# Mutations in a minibinder designed against sorting nexin-3

The target was sorting nexin-3 from Dikarya, a fungal member of a protein family involved in endosomal sorting.

Target sequence: MEASPKKPEALQRPDIKQQSFAEIYGVPENFLEIEVRSPQTHGIARKMYTDYEIVCRTNIPVFKLKSSVVRRRYSDFECFREILERESTRVSIPSLPGKVFTNRFSDEVIEARREGLEKFLQTVAGHPLLQTGSKVLCAFIQDPQWDKNQWI

Starting binder, 63 residues: SIKEEILAIVKEYVKSPKIREYFEKLLDEHEPESFMLDDDGRLTIWFKSGKIYIFDLEELEKQ

Folding the sequences together gives this model.
């Protein structure tokens, strides 16, 4: 079993050019990666709901954490969209994936929502006017202690 | 195509062949889905992979 030997912090790998693509060309890469993944259904009967993991990796300073994971359910996204729309009069906020009244716990519905919520977040989180103008954006994406009652 | 539109915008700001080559290779490796250029020359590219890159083209123009 190969134990993971601790690499010496002073050791560089001089024989391997480990310059990033951006470093080779002298272009700073500011990036944002957002995934919505890992649906989980909780509760029983009328208290059943599905939530999703929001995973964020970024070097953009507007976002407080370079890496974060939180869980949100569909109604949290509804509240977030309403707040975003109130905060931003110059940006058209896209629609969420539609509400589903039947079979809302089927794998097909859960995956369709996952994909739609992911696209929704990628669109709004990447938008420059929302990054600078929205107070709720970073909190929704990264704050594990999100409480929608503090924003209503 | 979206790639051609992005490259045309980059060429309006950046004359450096090296920086232009960076964008050509970036857009070859990653397929863009959409983009936005704001009034301050900041270019945002949403890739189909879900990755989002932001570039300050006015700052790159100075190089």
């Amino acid at each position: 079993m190969e134990a993971s030997p601790k690499k010496p912090e002073a050791l560089q790998r001089p024989d391997i050019k480990q310059q990033s693509f951006a470093e080779i060309y002298g272009v700073p890469e500011n990036f944002l990666e957002i995934e919505v993944r890992s649906p989980q259904t909780h509760g029983i009967a009328r208290k059943m709901y599905t939530d999703y993991e929001i995973v964020c990796r970024t070097n953009i300073p507007v976002f407080k954490l370079k890496s974060s994971v939180v869980r949100r359910r569909y109604s949290d996204f509804e509240c977030f969209r309403e707040i975003l729309e109130r905060e931003s009069t110059r940006v058209s906020i896209p629609s969420l994936p539609g509400k589903v009244f039947t079979n809302r716990f089927s794998d097909e519905v859960i995956e369709a929502r996952r994909e739609g919520l992911e696209k929704f977040l990628q669109t709004v989180a990447g938008h420059p006017l929302l990054q600078t103008g929205s107070k709720v954006l970073c909190a929704f994406i990264q704050d594990p202690q999100w409480d929608k009652n503090q924003w209503i | 195509s979206i790639k051609e539109e992005i490259l045309a915008i980059v060429k309006e700001y950046v004359k450096s062949p090296k920086i232009r080559e960076y964008f050509e290779k970036l857009l070859d490796e990653h397929e863009p889905e959409s983009f936005m250029l704001d009034d301050d020359g900041r270019l945002t590219i949403w890739f189909k992979s879900g990755k989002i890159y932001i570039f300050d083209l006015e700052e790159l123009e100075k190089q």

The site ran from a target helix bearing F21 and Y25, through a loop containing V27 and E29, into a strand containing N30, L32 and E33. Target residues K119 to P128 formed an adjacent, largely helical surface. The binder's second helix covered the first helix and loop, while its sheet paired with the strand and lay against the adjacent surface.

All structures and binding outcomes were computed, and none was measured. Each mutant was made from, and compared with, the best design so far. Residues belong to the binder unless assigned to the target.

## 1. K25->I

K25, in the second helix, lay against target F21 and hydrogen-bonded to target Y25. Calculations indicated that K25->I favored complex formation, and it was carried forward. Isoleucine gave up the hydrogen bond but contacted both aromatic residues. Nonpolar packing may have helped, although the contacts did not establish the cause.

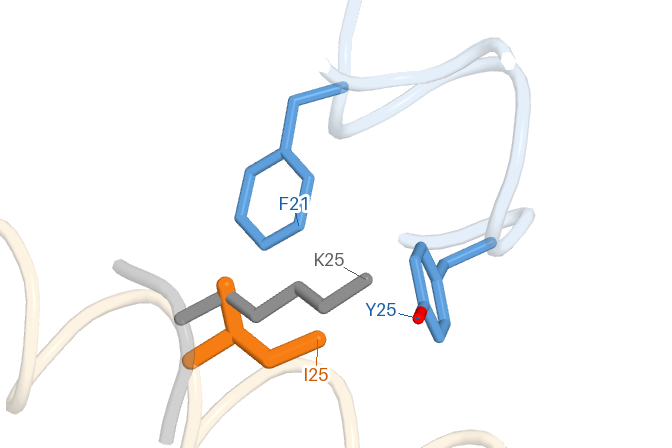
K25->I beside target F21 and Y25, with the old side chain in gray, the new one in orange and target residues in blue. Each close-up shows one of several predicted models, with close polar atoms joined by dashes; some don't hold up in repeat predictions, and the text doesn't count them.

## 2. M36->Y and I54->Q

M36, in the first strand, touched target H127 and P128. I54, in the third, touched target N30 and I60 and paired with the N30 backbone. Together, the mutations were predicted to make the binder more potent, and both were kept. Y36 additionally reached target L129, while Q54 retained the backbone pairing and hydrogen-bonded to target Q131. Either the larger ring or the new amide could have been responsible.

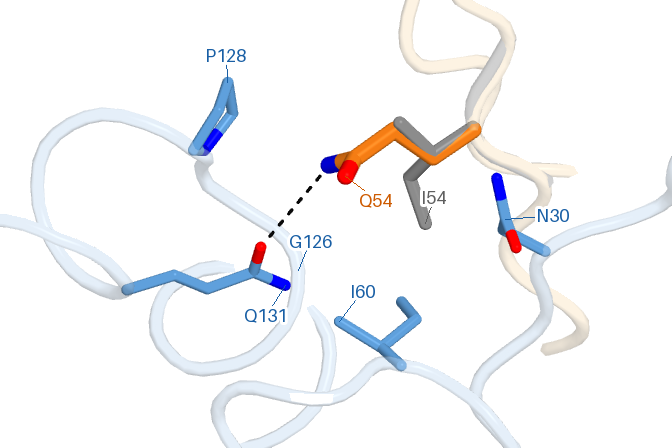
I54->Q with target N30, I60 and Q131.

## 3. Y22->P and F55->W

Y22, in the second helix, contacted target F21, A22, Y25, V27 and E29, hydrogen-bonding to the last. F55, in the third strand, rested on target V27. This mutant was expected to bind more weakly than the best design so far. The binder shifted, leaving P22 against target F21 and Y25, and W55 against target F21 and E29. K18 and E21 lost their hydrogen bonds to the target helix. Removing the tyrosine ring may have loosened this region, and proline also tends to distort helices.

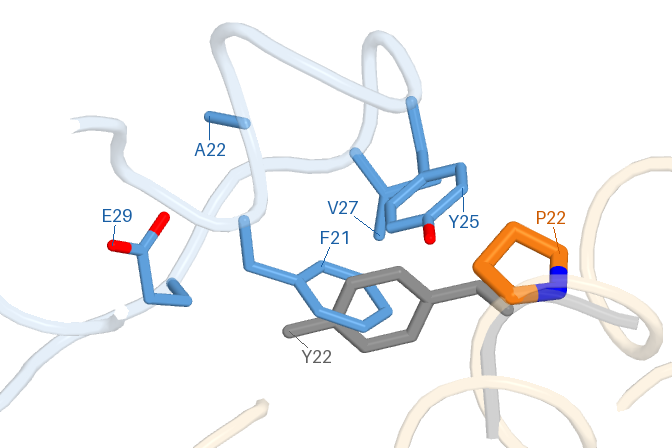
Y22->P with target F21, Y25, V27 and E29.

## 4. I19->V and E29->R

Both positions lay in the second helix, where I19 touched target V27 and E29 had no persistent partner. The pair was computed to be neutral toward complex formation and was not kept. V19 still reached target V27, and R29 only grazed target F21, leaving the interface much as before.

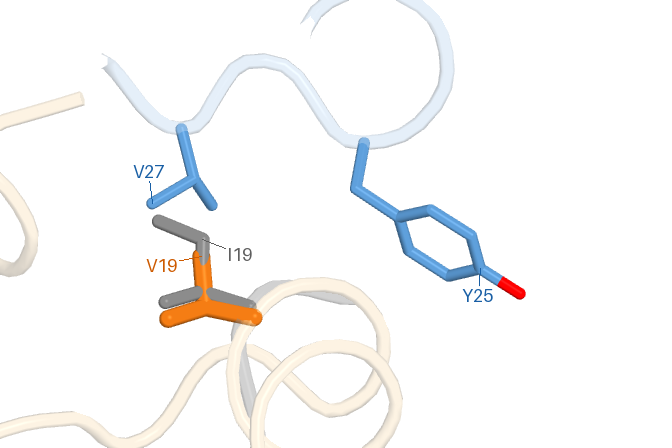
I19->V near target Y25 and V27.

## 5. E29->V, K51->N and I52->A

Binder E29 made no lasting contact. In the third strand, K51 lay against target E33, while I52 paired with the target L32 backbone and contacted target L32, Q122 and G126. The mutations rendered the binder less potent in the prediction. V29 remained unengaged, and N51 still touched target E33 but lacked a complementary charge. A52 kept only the backbone pairing, so lost side-chain packing was a plausible contributor.

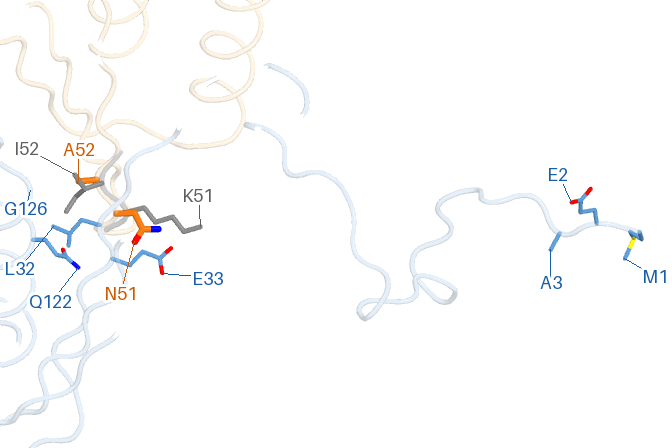
I52->A and K51->N with target L32, E33, Q122 and G126.

## 6. I52->Y and Q54->M

I52 and Q54 paired with the target strand at L32 and N30, respectively, and Q54 also hydrogen-bonded to target Q131. This mutant was expected to bind far more weakly. Its placement was too uncertain to assign contacts. Tyrosine may have fitted poorly in isoleucine's space, and methionine lacked the amide that had engaged target Q131.

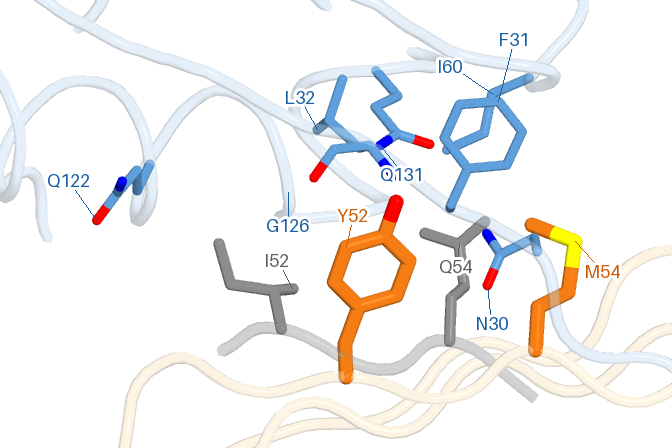
I52->Y and Q54->M with target N30, L32, Q122 and Q131.

## 7. Y53->S

Y53, in the third strand, rested against target E29. Calculations indicated that Y53->S disfavored complex formation. Serine hydrogen-bonded to target E29, and K51 formed a salt bridge with it while leaving target E33. Meanwhile, Y22 lost its packing against target E29, and L26 lost target F21. The tyrosine ring probably supported neighboring contacts in a way that a small polar group could not.

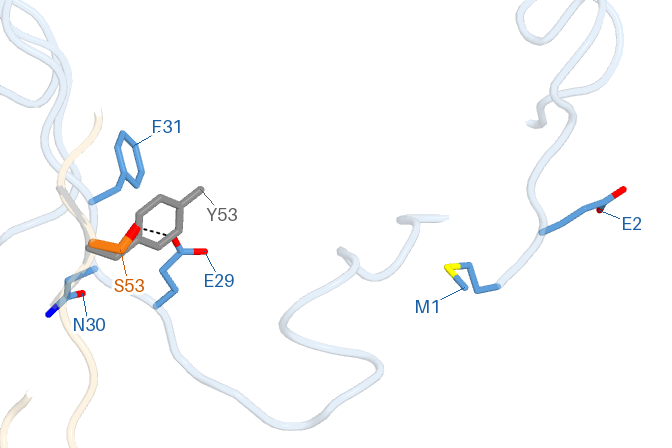
Y53->S beside target E29, N30 and F31.

## 8. T44->Y and K51->I

T44, in the second strand, brushed target G126 and P128, and K51 contacted target E33. The pair was predicted to make the binder far less potent. Y44 settled against target P128 and I51 against target F31, but Y36 lost target L129 and Q54 lost its hydrogen bond to target Q131. The added ring may have crowded its neighbors, and losing the positive charge near target E33 may also have mattered.

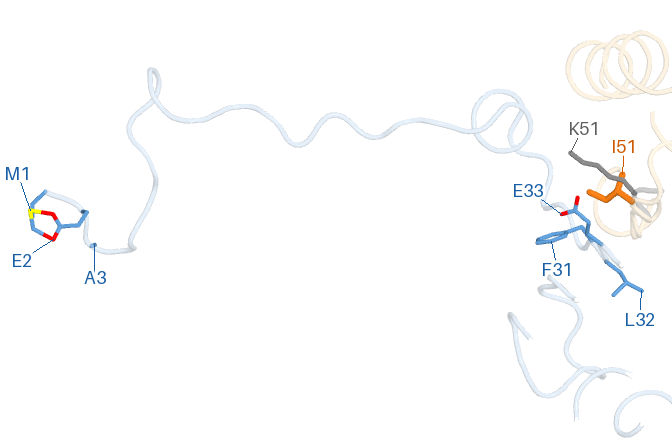
K51->I with target F31, L32 and E33.

## 9. K18->V and Y22->L

K18, in the second helix, hydrogen-bonded to the target I24 backbone and touched target Y25. Y22 spanned target F21 to E29. Weaker binding was expected for this mutant. The binder shifted, V18 had no steady partner, and L22 reached only target F21 and Y25. I19 and E21 also lost contacts. As with P22, the helix seemed poorly anchored without tyrosine, although the loss of lysine confounded this reading.

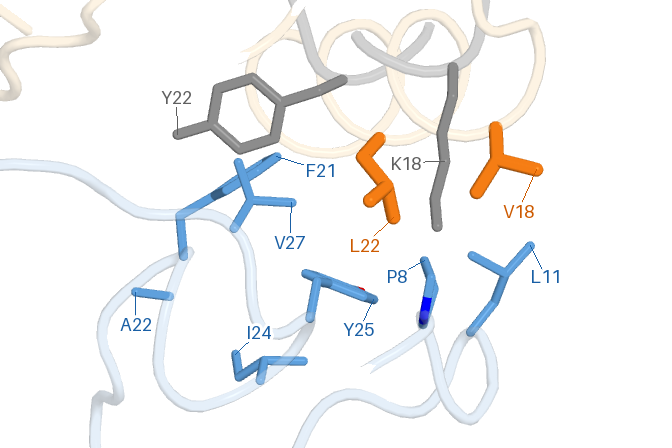
Y22->L and K18->V with target F21, I24, Y25 and V27.

## 10. H30->W and Y36->M

H30, in a loop, made no sustained contact, whereas Y36 covered target H127, P128 and L129. The pair was computed to disfavor complex formation. W30 was also unengaged, and M36 no longer reached target L129. This supported a contribution from the tyrosine in mutant 2, without excluding an indirect effect of W30.

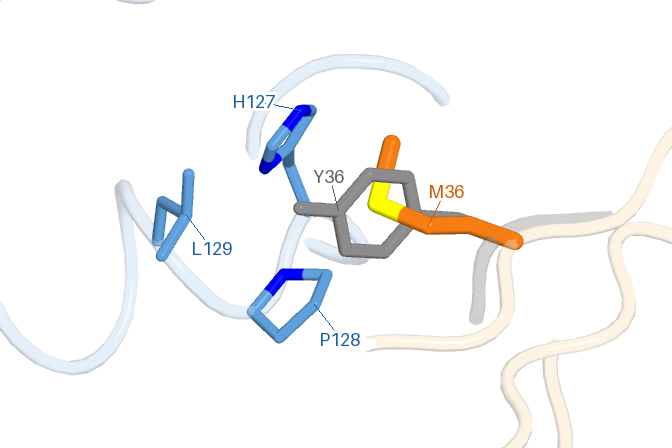
Y36->M with target H127, P128 and L129.

## 11. Y22->Q and I52->R

Y22 lay across the target helix and loop, and I52 sat among target L32, Q122 and G126. The mutations rendered the binder far less potent in the prediction. No reliable binding geometry emerged. Polar side chains had replaced large packing residues in separate parts of the interface, and either loss could have been damaging.

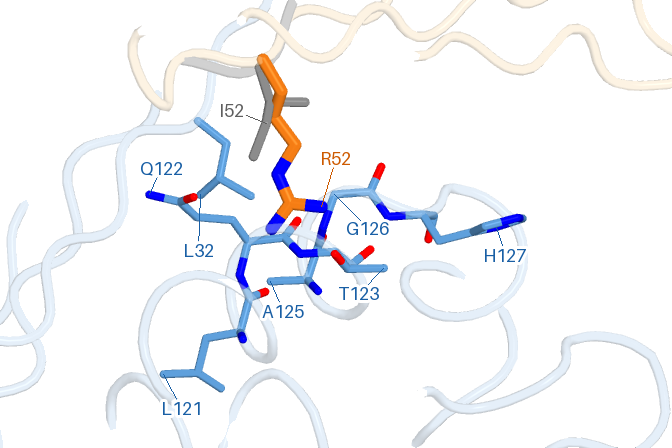
I52->R, overlaid on the earlier design's pose, with target L32, Q122 and G126.

## 12. I25->V

I25 touched target F21 and Y25. The I25->V mutant was expected to bind about as tightly as the best design so far and was not adopted. Valine reached only target F21, suggesting that contact with target Y25 from this position was dispensable.

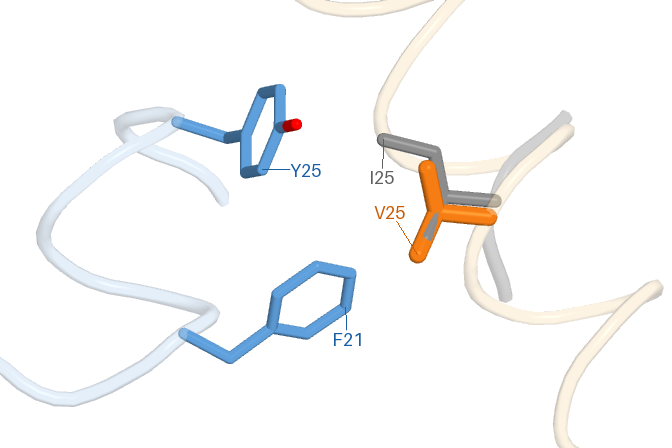
I25->V beside target F21 and Y25.

## 13. K18->Y, I25->L and G50->R

K18 engaged target I24 and Y25, I25 touched target F21 and Y25, and G50, in the third strand, skimmed target L32 and Q122. Calculations indicated that the combination disfavored complex formation. L25 preserved its contacts, but Y18 lost the hydrogen bond and only brushed target Y25. R50 formed a salt bridge with target E118 while approaching the positive target R114. Repulsion there, the lost hydrogen bond, or the separation of Y36 from target L129 may have outweighed the salt bridge.

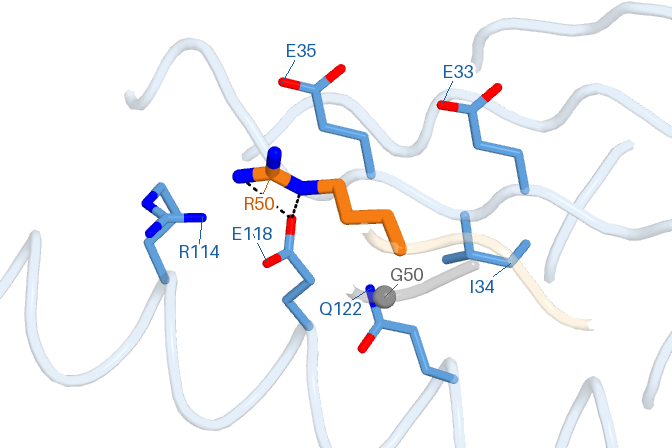
G50->R with target E35, R114 and E118.

## 14. E33->R, I52->R and Y53->F

Binder E33, in the first strand, formed a salt bridge with target K119. I52 contacted target L32, Q122 and G126, and Y53 touched target E29. The mutations were predicted to make the binder far less potent. The complex could not be modelled with confidence. Charge reversal opposite target K119 and arginine in a nonpolar packing position were both plausible causes.

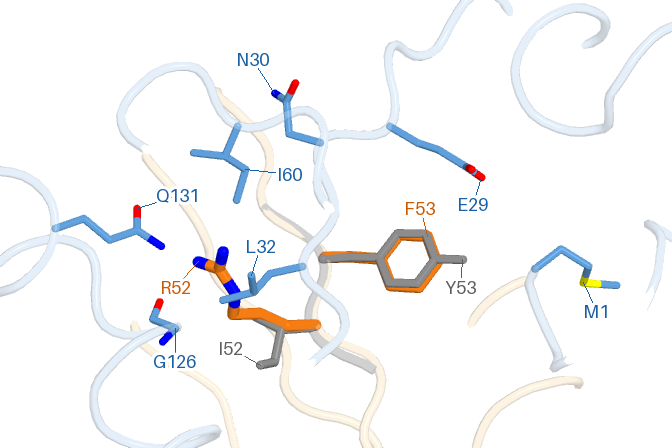
I52->R and Y53->F, overlaid on the earlier design's pose, with target E29, L32 and G126.

## 15. E21->D, I52->M and Y53->H

E21, in the second helix, hydrogen-bonded to target Y25, while I52 and Y53 lay along the target strand and loop. This mutant was expected to bind far more weakly. The shorter D21 scarcely reached target Y25, and M52 kept target L32 and G126 but lost Q122. H53 hydrogen-bonded to target E29, yet Y22 and L26 lost the same packing as with S53. Several modest losses may have accumulated.

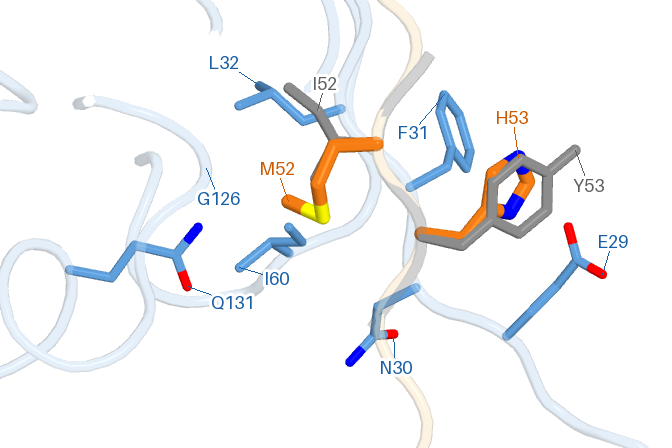
I52->M and Y53->H with target E29, L32 and G126.

## 16. Y36->V and K51->E

Y36 contacted target H127, P128 and L129, and K51 lay against target E33. The pair was computed to disfavor complex formation strongly. V36 reached only target P128, and E51 placed a negative charge beside target E33. Reduced packing and repulsion probably both contributed.

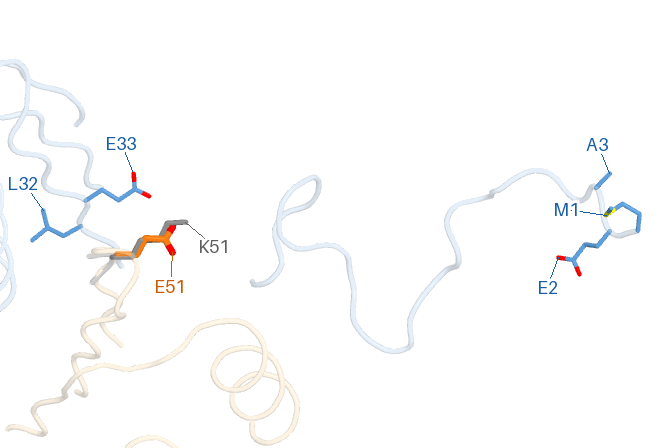
K51->E near target L32 and E33.

## 17. E21->K and Q54->H

E21 hydrogen-bonded to target Y25, and Q54 to target Q131 and the N30 backbone. The mutations left predicted potency about unchanged and were not kept. K21 touched target Y25 without a hydrogen bond. H54 preserved the hydrogen bonds of Q54 and contacted target I60, suggesting that another polar side chain could serve there.

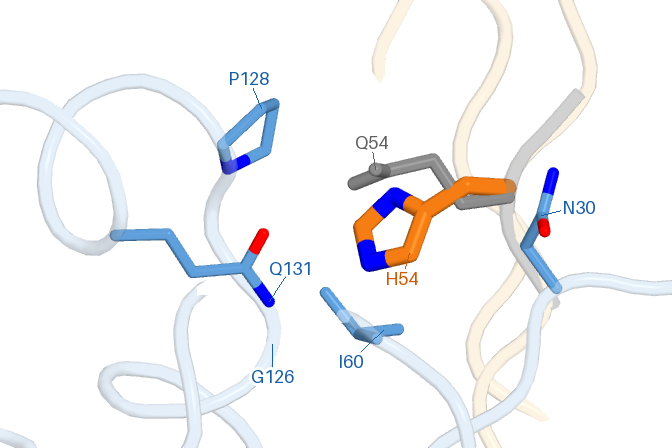
Q54->H with target N30, I60 and Q131.

## 18. E29->R, E31->P and D38->T

Binder E29 in the second helix, E31 in the following loop and D38 in the first strand all lacked steady target contacts. This mutant was expected to bind more tightly, and all three mutations were carried forward. T38 contacted target P128, R29 grazed target F21, and P31 remained unengaged. Y53 gained contact with target F31, but that had also occurred in several poorer mutants. Threonine packing, a stiffer loop or reduced negative charge may have helped, and none was isolated.

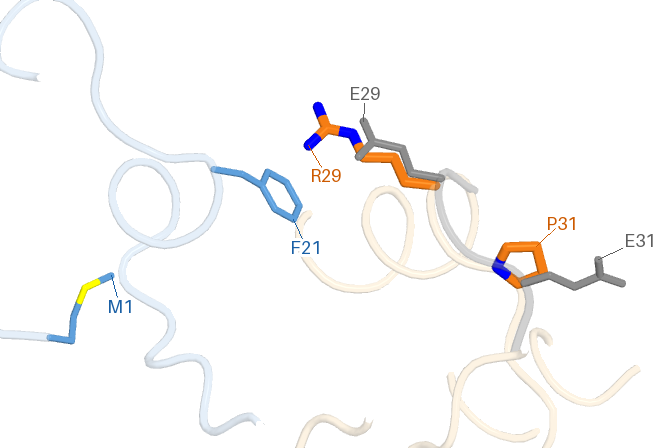
E29->R and E31->P with target M1 and F21.

## 19. I25->K

I25 contacted target F21 and Y25. Calculations indicated that I25->K was about neutral toward complex formation, so isoleucine was retained. Lysine again lay against target F21 and hydrogen-bonded to target Y25. The advantage seen in mutant 1 therefore seemed to depend on the rest of the design, for reasons the contacts did not explain.

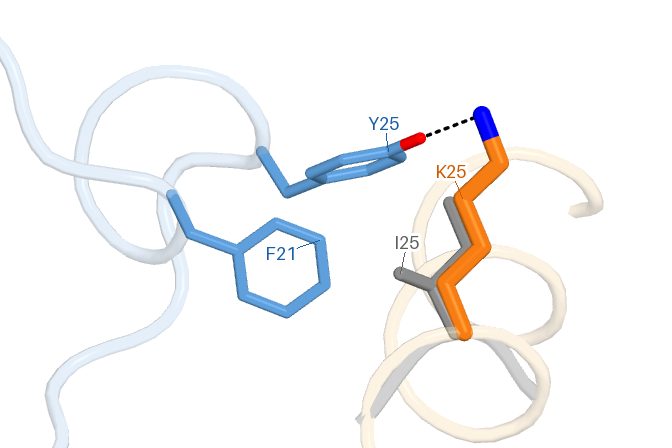
I25->K beside target F21 and Y25.

## Final design and requirements of the site

The best design was mutant 18, carrying K25->I, E29->R, E31->P, M36->Y, D38->T and I54->Q. Its interface was modelled with confidence, and it was predicted to bind far better than the starting binder.

Final sequence: SIKEEILAIVKEYVKSPKIREYFEILLDRHPPESFYLTDDGRLTIWFKSGKIYQFDLEELEKQ

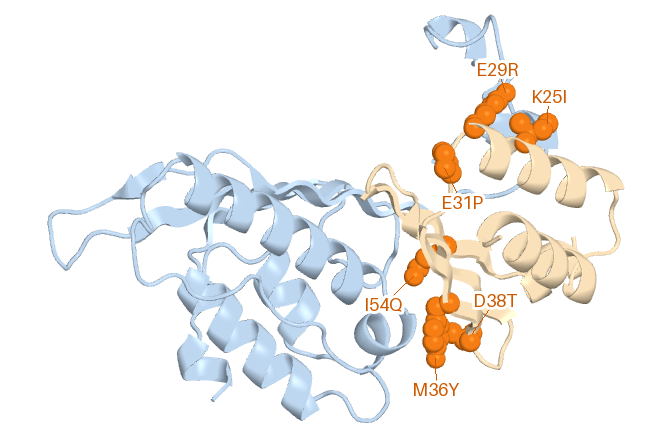
The final complex, with the target in pale blue, the binder in pale orange and side chains that differ from the start as orange spheres.

The predictions favored a binder strand paired with target N30 and L32, carrying isoleucine at 52, tyrosine at 53 and a polar hydrogen-bonding residue at 54 facing target Q131. Around target H127 to L129, they favored tyrosine at 36 and accommodated threonine at 38. W46, never mutated, covered target Q122, T123, G126 and H127. On the target helix and loop, they favored tyrosine at 22 and lysine at 18, while position 25 tolerated isoleucine, valine or lysine. The favored charges were complementary, with binder K51 opposite target E33 and binder E33 opposite target K119.

The predictions argued against replacing I52, removing the ring of Y22, shrinking Y36 or Y53, and placing like charges together. Among these, only Y53->S was tested alone, so the other preferences were inferred from combined mutations. New hydrogen bonds or salt bridges did not improve predicted binding when established packing was lost around them.